The target is a YlxR domain-containing protein from Pseudovibrio.

Target sequence: MPRKNEPTERICAVTREVLPVTGLLRFVMAPDKTVVVDVKGTLPGRGVWVTAKKSVLQEAIKKRAFSRGFKEQVNAEDGLADHTDKLLEQAALGALSISRKAGNLVVGFSKVEAALKKESVLALVHATEASEDGVRKLAAVAASRFGKVDRLSVIRLFTSEQISTHLGRENVIHAVLLAGEAGRNFVKHAQRLALFREVSVGADDDGTKGAVAQD

Starting nanobody, numbered sequentially rather than by an antibody scheme: QVQLQESGGGSVQAGGSLKLSCAASGRTSSIYATGWFRQAPGQDREFVATIYNDGVTDYADSVKGRFTISRDNAKNTGYLQMNSLKPEDTAVYYCAASVLRGGVWEAFGGYWGQGTQVTVSS

The two are predicted to dock like this:
């Protein structure tokens, strides 16, 4: 039986895996032949797709996968993987700011605790430096609603300073995103950043599966 | 990525004991916490116990002092020792795991076994 509402898929230029575009990063060639990541999916031109993991992107640079994918000599600078990380982080933090402006954000341990008990909660955010006790206490509160909230994403990607700056607050350690479109967009960006930062299991992968994913 | 298989369920008289096992396979190094939940007919699934990768445990009030969660890291297996069982403990028991993925995980276990029936007779 054919599936309906299947996501658009592309082939990773490095691994040859077919993945939904949500698991891939699109790269385009700038007029000066420099490879540029297309975080928003809005840049014109031919796209080359790479699995959205930093290690795979680093392999693409090392093995010149972009020149093969674009079918011409292109420049993928050594810093492209780190720059991609920064852009993904900025996109996630920007989406967090939008969620605050939309009124979908609750901050502070006690208010977060109350929201987990009573509100339609989409995600729980901890600063990277949050204590394990605080994290576990809020996890236990969320568990008390098991059966009504099957999917609560927990996001621990940003320092207190990063969160606080983008929320216009001080010393934010814990936050909750309430159900809503802005919050879902933040979760999507956070999940993509987390996927990008995920460390591959095992040691070196010298078995390149390389082929070109194109628009 | 992570697969969980429960075992050890069965029937027992009130006051008896059972030990449930949860064998994990796949990318088990990413497991942040393993937990047990239960669901009686017509009820919502409820929390029973959790053990974190640092060994800290947490229990539902209804089972404190009677149930003990533990983990054997060498076997990638978690256990729930259930003592002084009551008819009210009758349920399908599910093992669950929370898996870290680069700083994002599912708060309520994300990965579930298929469940094992525990029946406690009066």
């Amino acid at each position: 039986m054919p599936r309906k509402n299947e996501p658009t898929e592309r082939i990773c230029a490095v691994t040859r895996e077919v993945l939904p575009v949500t698991g891939l990063l699109r790269f385009v060639m700038a007029p000066d032949k420099t490879v540029v990541v297309d975080v928003k999916g809005t840049l014109p031109g031919r796209g080359v797709w790479v699995t959205a993991k930093k290690s795979v992107l680093q392999e693409a640079i090392k093995k010149r996968a972009f020149s093969r994918g674009f079918k011409e000599q292109v420049n993928a600078e050594d810093g492209l993987a780190d720059h991609t990380d920064k852009l993904l982080e900025q996109a996630a933090l920007g989406a967090l700011s939008i969620s605050r402006k939309a009124g979908n954000l609750v901050v502070g341990f006690s208010k977060v605790e109350a929201a987990l008990k009573k509100e339609s909660v989409l995600a729980l955010v901890h600063a990277t430096e949050a204590s394990e006790d605080g994290v576990r206490k809020l996890a236990a509160v969320a568990a008390s609603r098991f059966g009504k909230v099957d999917r609560l994403s927990v996001i621990r990607l940003f320092t207190s300073e990063q969160i606080s700056t983008h929320l216009g607050r001080e010393n934010v350690i814990h936050a909750v995103l309430l159900a809503g479109e802005a919050g879902r967009n933040f979760v999507k960006h956070a999940q993509r950043l987390a996927l990008f930062r995920e460390v591959s299991v095992g040691a070196d992968d010298d078995g390149t599966k390389g082929a070109v994913a194109q628009d | 990525q992570v697969q969980l298989q429960e075992s050890g369920g069965g029937s027992v008289q009130a006051g008896g004991s059972l030990k449930l096992s949860c064998a994990a396979s796949g990318r088990t190094s990413s497991i942040y916490a393993t937990g047990w939940f239960r669901q009686a007919p017509g009820q919502d699934r409820e929390f029973v116990a959790t053990i974190y990768n640092d060994g800290v445990t947490d229990y539902a009030d209804s089972v404190k002092g009677r149930f003990t969660i533990s983990r054997d890291n060498a076997k990638n297996t978690g256990y729930l020792q259930m003592n002084s069982l009551k008819p009210e403990d009758t349920a399908v028991y599910y093992c669950a795991a929370s898996v870290l993925r680069g700083g994002v995980w599912e708060a309520f276990g994300g990965y579930w076994g298929q469940g094992t029936q525990v029946t406690v007779s009066s």

All structures and changes in binding described here are predictions, not measurements.

What does Glu106Leu do in the binder's CDR3 loop, where the glutamate only grazes the target's Arg151, Leu152 and Ser153? The variant is expected to be a much weaker binder than the starting design, which remains the template for the next trial. No reliable binding position emerges, and the glutamate's faint contacts do not explain so large a loss.

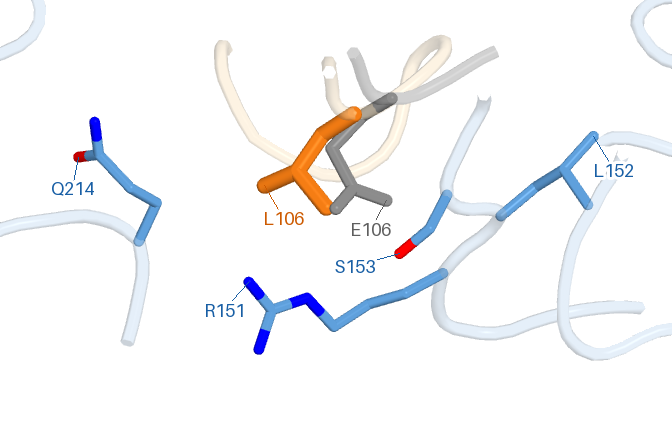
Glu106Leu beside target Arg151, Leu152 and Ser153, with the old side chain gray, the new one orange and target residues blue. Only one of the repeated predictions is pictured each time, with dashes for its possible hydrogen bonds; a bond that most other predictions lack is treated as absent in the text.

How does Gly102Ser fare, at a CDR3 glycine that brushes target Leu157, Ala194 and Glu198? It is predicted to destabilize the complex severely, and the nanobody cannot be placed with confidence. The loop may need glycine's small size or backbone freedom here.

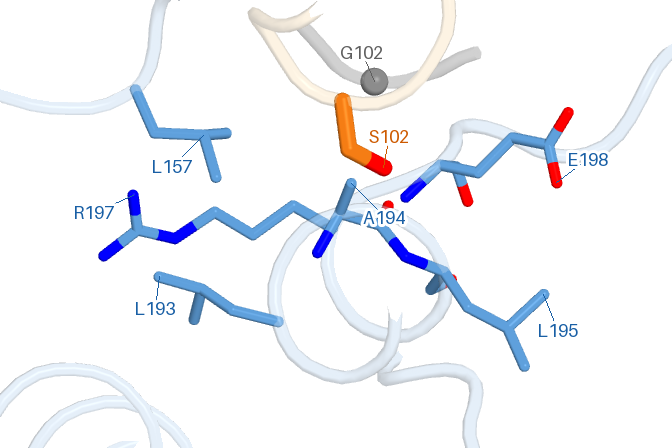
Gly102Ser overlaid on the template's pose, near target Leu157, Ala194 and Glu198.

What follows from Asp54Tyr in CDR2, where the aspartate forms a salt bridge with target Arg136? A much weaker binder is expected, with no convincing bound arrangement. Tyrosine is neutral and bulky, so the lost charge pairing is a plausible cause.

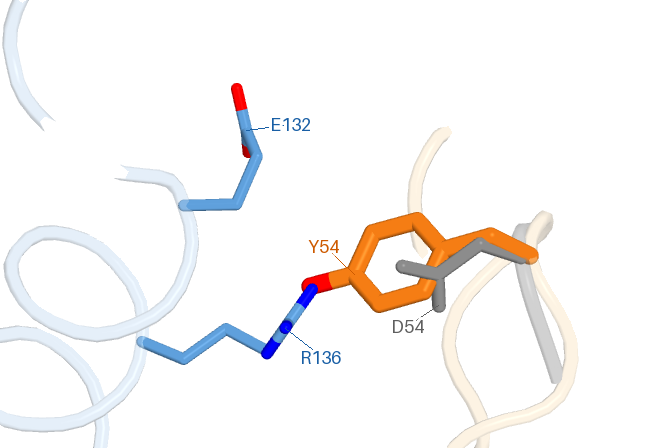
Asp54Tyr overlaid on the template's pose, near target Glu132 and Arg136.

What about Ala107Leu, at a CDR3 alanine that rests on target Leu152 and shares a backbone hydrogen bond with it? This substitution is predicted to stabilize the complex, and the variant becomes the template. Leucine keeps those contacts and also reaches target Ala139, Ala142 and Val154, probably filling nonpolar space that alanine leaves empty. The binder shifts, giving up some packing by Trp105 and Phe108, while its Arg101 gains a salt bridge to target Glu198 and its Glu106 a hydrogen bond to target Ser153.

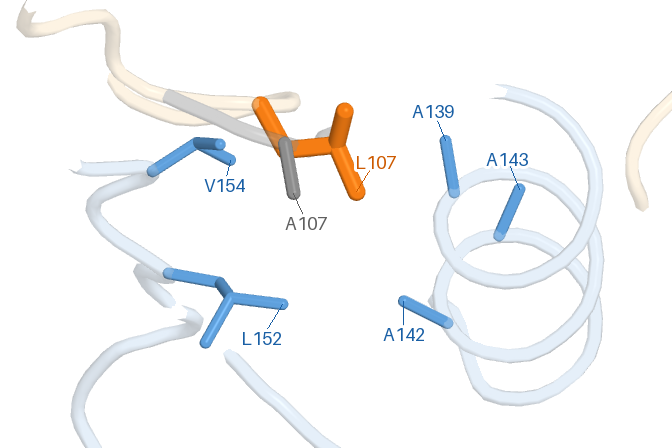
Ala107Leu among target Ala139, Ala142, Leu152 and Val154.

How does the complex respond to Val104Ile, where the CDR3 valine lies against target Ile155, Leu157 and Ala194? The result is expected to be a stronger binder and is carried forward. Isoleucine holds the same contacts and extends to target Ala190 and Gln191, while binder Trp105 regains target Val135. The extra carbon likely covers this largely hydrophobic patch more fully.

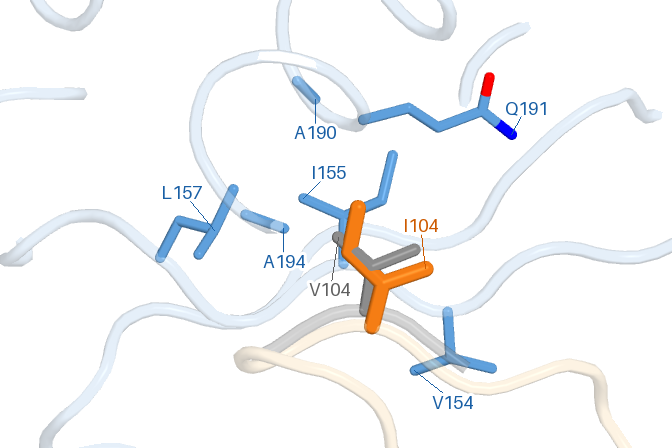
Val104Ile among target Ile155, Leu157, Ala190, Gln191 and Ala194.

What is the effect of Arg101Gly, at the CDR3 arginine now paired with target Glu198? It is predicted to destabilize the complex, so the template stands. Glycine merely skims target Ala194, and binder Trp105 slips off target Val135. Losing a side chain that reaches the target probably matters, and the loop may also become floppier.

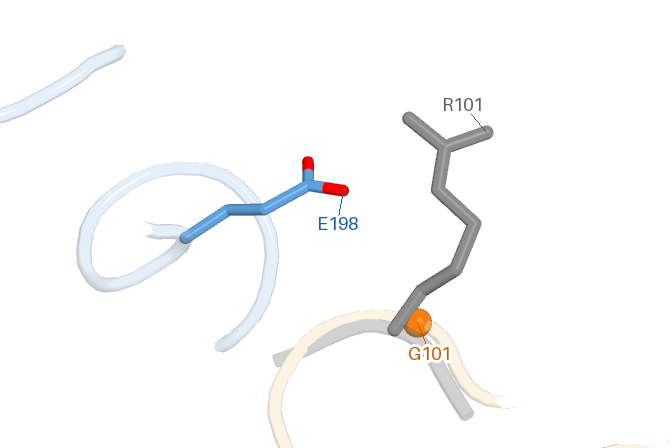
Arg101Gly beside target Glu198.

What happens with Phe108Arg, at a CDR3 phenylalanine that in this template only just meets target Asp150? The variant is expected to be a far weaker binder and has no dependable pose. That light contact cannot explain the loss. In the starting design, however, the ring lies among target Ala142, Ala143, Phe146, Val149 and Leu152, a nonpolar setting likely to suit a charged group poorly.

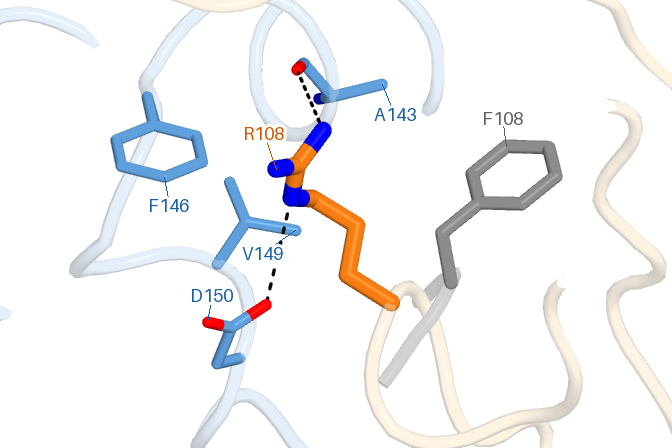
Phe108Arg near target Ala143, Phe146, Val149 and Asp150.

How does Ile104Val/Leu107Ile/Phe108Asn compare with the template? Here Ile104 covers the patch around target Ile155, Leu107 sits on target Ala139 and Leu152, and Phe108 brushes target Asp150. The combination is predicted to destabilize the complex greatly and is dropped. In a shifted pose, Val104 loses target Ala190 and Gln191, and binder Arg101 loses its salt bridge. Ile107 touches more of the target and Asn108 meets target Phe146, so new contacts alone do not guarantee a gain. No single substitution can be assigned the whole loss.

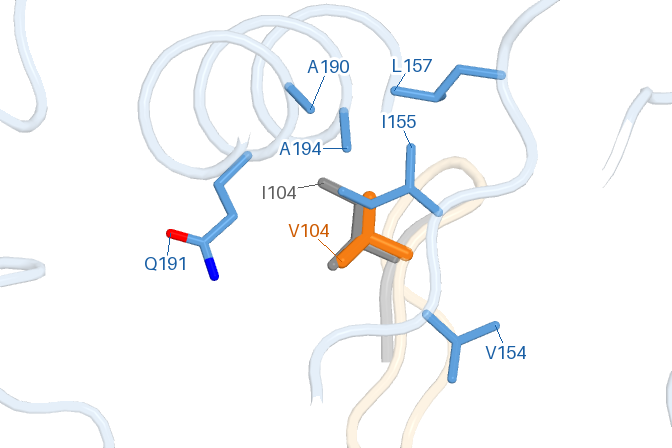
Ile104Val among target Ile155, Leu157, Ala190, Gln191 and Ala194.

What comes of Asp58Asn/Leu100Pro/Glu106Leu? Asp58 in CDR2 grazes target Ala140, Leu100 in CDR3 has no lasting target contact, and Glu106 now hydrogen-bonds to target Ser153. This variant is expected to be a stronger binder and takes over as the template. Asn58 settles on target Ala140, Leu106 leans on target Arg151, and Pro100 still has no steady partner. As the pose shifts, binder Leu107 picks up target Val154 and binder Phe108 picks up target Ala142. Glu106Leu fares badly alone in the starting design, so its effect may depend on context, or the other substitutions may outweigh it.

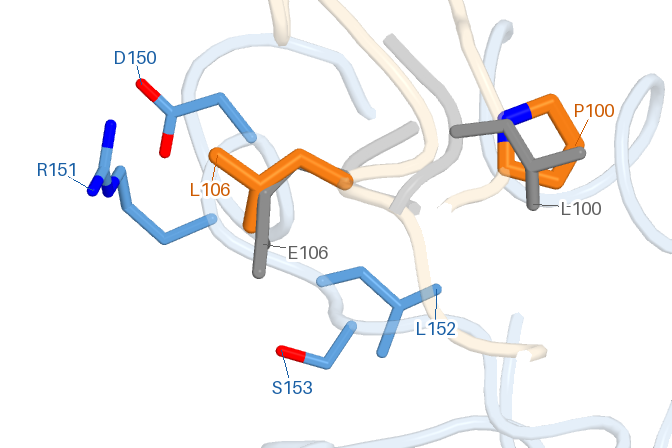
Glu106Leu and Leu100Pro, with target Asp150, Arg151, Leu152 and Ser153.

Where does Gly26Lys/Arg27Tyr/Gly102Ser lead? In CDR1, Gly26 makes no consistent contact and Arg27 lies on target Ala203 and Asp204, while Gly102 in CDR3 skims target Leu157 and Ala194. A far weaker binder is expected, and the template is kept. Neither new CDR1 residue holds on to the target, and Ser102 only brushes it. The binder moves, parting its Arg101 from target Glu198. Gly102Ser is a reasonable suspect, given its result alone.

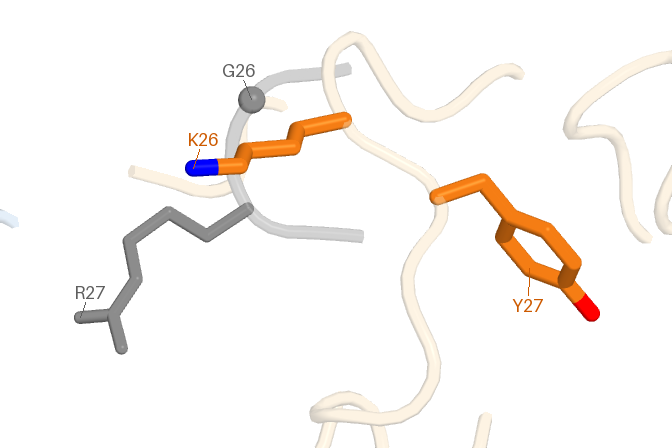
Arg27Tyr and Gly26Lys, with the template overlaid on the new pose and no target residue near enough to draw.

What does Asp54Ser/Gly102Val/Ile104Leu bring? Asp54 pairs with target Arg136, Gly102 lies lightly by target Leu157 and Ala194, and Ile104 fills the patch around target Ile155. The set is predicted to destabilize the complex sharply and is discarded. No trustworthy pose is found. The lost charge, the replaced glycine and the different branching at 104 could each contribute.

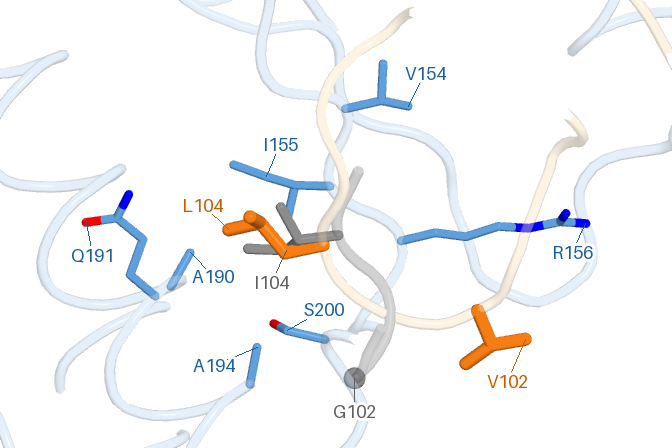
Ile104Leu and Gly102Val, with target Ile155, Ala190, Gln191 and Ala194.

How does Tyr52Gly/Ile104Val/Trp105Tyr turn out? Tyr52 in CDR2 rests on target Arg136, Ile104 occupies its usual patch, and Trp105 in CDR3 contacts target Val154 and Arg156. The variant is expected to be a much weaker binder and is not kept. Tyr105 retains only Val154, and Val104 gains backbone hydrogen bonds to target residues 200 to 202 in an altered pose. Binder positions 52 and 56 both leave target Arg136, and binder Arg45 and Asn58 lose their packing too. Removing the ring at 52 may undermine the CDR2 side of the interface, though this trial does not isolate it.

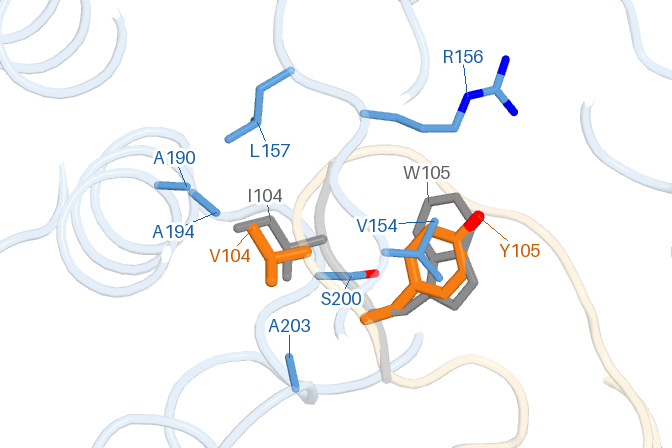
Ile104Val and Trp105Tyr, with target Val154, Arg156, Ala194 and Ser200.

And Asn58Ser/Arg101Phe/Trp105Tyr? Asn58 sits on target Ala140, Arg101 forms its salt bridge with target Glu198, and Trp105 lies along target Val154 and Arg156. Together these substitutions are predicted to stabilize the complex, and all enter the template. Phe101 lies against target Leu195 and Glu198, Tyr105 keeps the backbone hydrogen bond to target Val154, and Ser58 hardly reaches target Ala140. Binder Phe108 also gains target Val149. Aromatic packing at 101 may make up for the salt bridge, but the credit cannot be divided among the three.

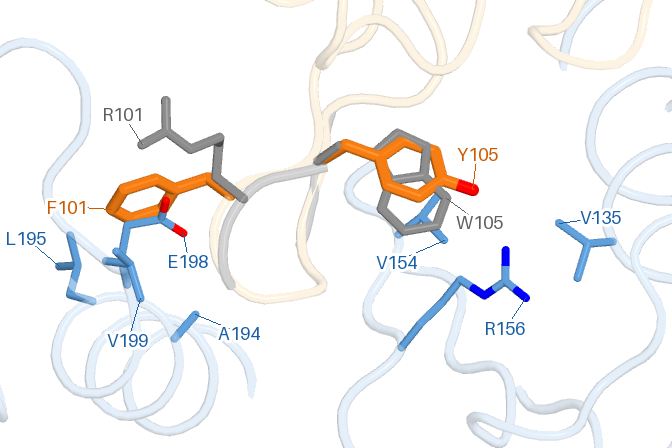
Arg101Phe and Trp105Tyr, with target Val154, Arg156, Leu195 and Glu198.

What changes with Arg27Gln/Val56Leu/Leu106Met? Arg27 now touches target Val201, Val56 in CDR2 leans on target Arg136, and Leu106 grazes target residues 151 to 153. This design is expected to be a weaker binder, leaving the template in place. Gln27 has no steady partner, Leu56 stays on target Arg136, and Met106 meets target Arg151. The lost CDR1 contact may count, but the contacts give no clear explanation.

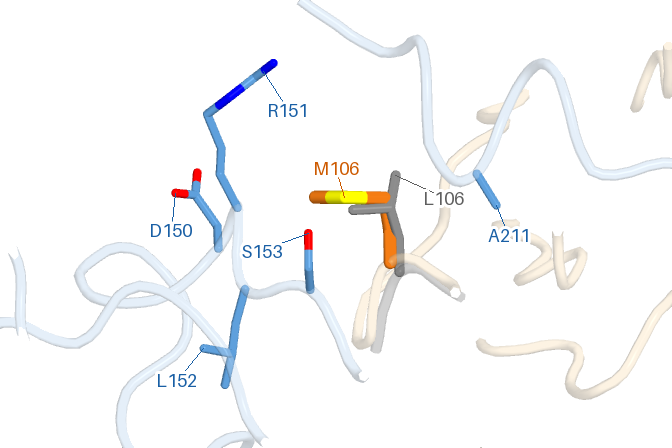
Leu106Met beside target Arg151, Leu152 and Ser153.

What does Gly102Val do alone, now that the glycine's backbone hydrogen-bonds to target Glu198? It is predicted to destabilize the complex substantially. Valine makes only glancing contact with target Thr128, Arg156 and Val199, and the pose changes, pulling binder Phe101 off target Leu195 and Glu198. Since serine also fares poorly, adding a side chain here probably distorts the loop, whatever its polarity.

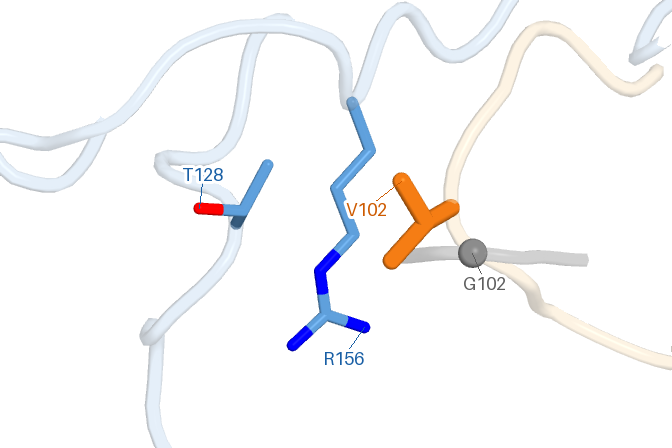
Gly102Val near target Thr128 and Arg156, with the template overlaid on the new pose.

How does Phe108Asp play out, with the ring now nestled among target Ala142, Ala143, Phe146, Val149 and Asp150? The variant is expected to be a far weaker binder. Aspartate still touches target Phe146 and forms a salt bridge with target Arg151, but gives up the ring's other contacts. Together with the arginine result, this suggests that neither charge can replace hydrophobic bulk here.

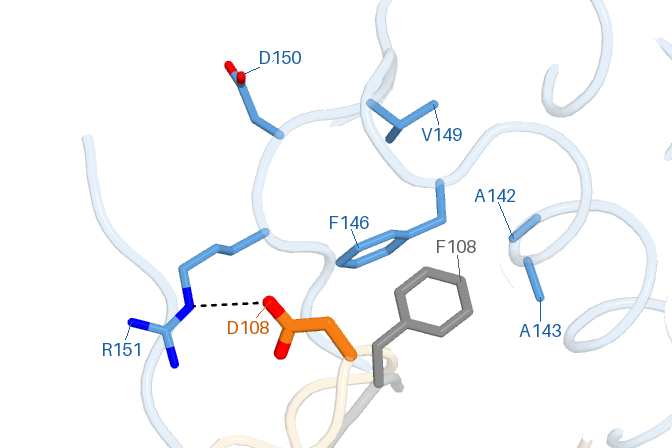
Phe108Asp among target Ala142, Ala143, Phe146, Val149 and Arg151.

The best design overall carries Asp58Ser/Leu100Pro/Arg101Phe/Val104Ile/Trp105Tyr/Glu106Leu/Ala107Leu. It is expected to be a much stronger binder than the starting nanobody, and its interface is predicted with confidence.

Final sequence: QVQLQESGGGSVQAGGSLKLSCAASGRTSSIYATGWFRQAPGQDREFVATIYNDGVTSYADSVKGRFTISRDNAKNTGYLQMNSLKPEDTAVYYCAASVPFGGIYLLFGGYWGQGTQVTVSS

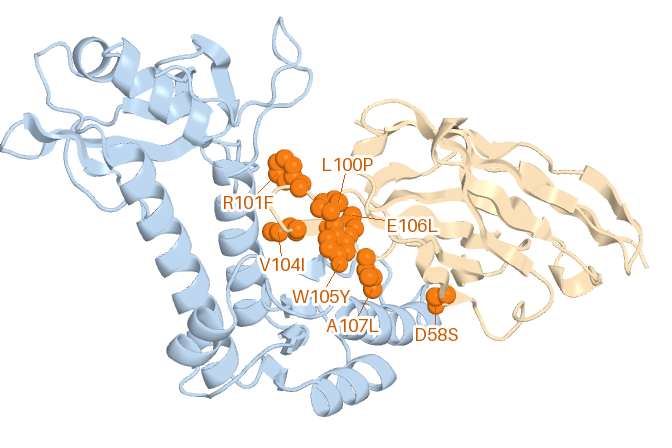
The whole final complex, with the target pale blue, the binder pale orange and side chains that differ from the start as orange spheres.

The predictions favor a CDR3 that runs along the target's strand, with binder positions 103, 105 and 107 making backbone hydrogen bonds to target Arg156, Val154 and Leu152, respectively. Around this pairing they favor well-fitted hydrophobic side chains. Isoleucine at 104 and leucine at 107 each help on their own, and phenylalanine at 108 suits the patch around target Phe146, a residue also contacted by the binder's framework Phe37, Arg45 and Trp112.

Binder position 101 appears to want a side chain that reaches target Glu198, as arginine and phenylalanine both do. In CDR2, the predictions favor keeping Asp54 paired with target Arg136, flanked by binder Tyr52 and Val56. The binder's Ser58, Pro100, Phe101, Tyr105 and Leu106 are supported only as parts of combinations.

The changes to avoid, by these predictions, are adding a side chain at Gly102, putting a charged or polar residue at 108, cutting 101 back to glycine, and stripping away the binder residues that surround target Arg136.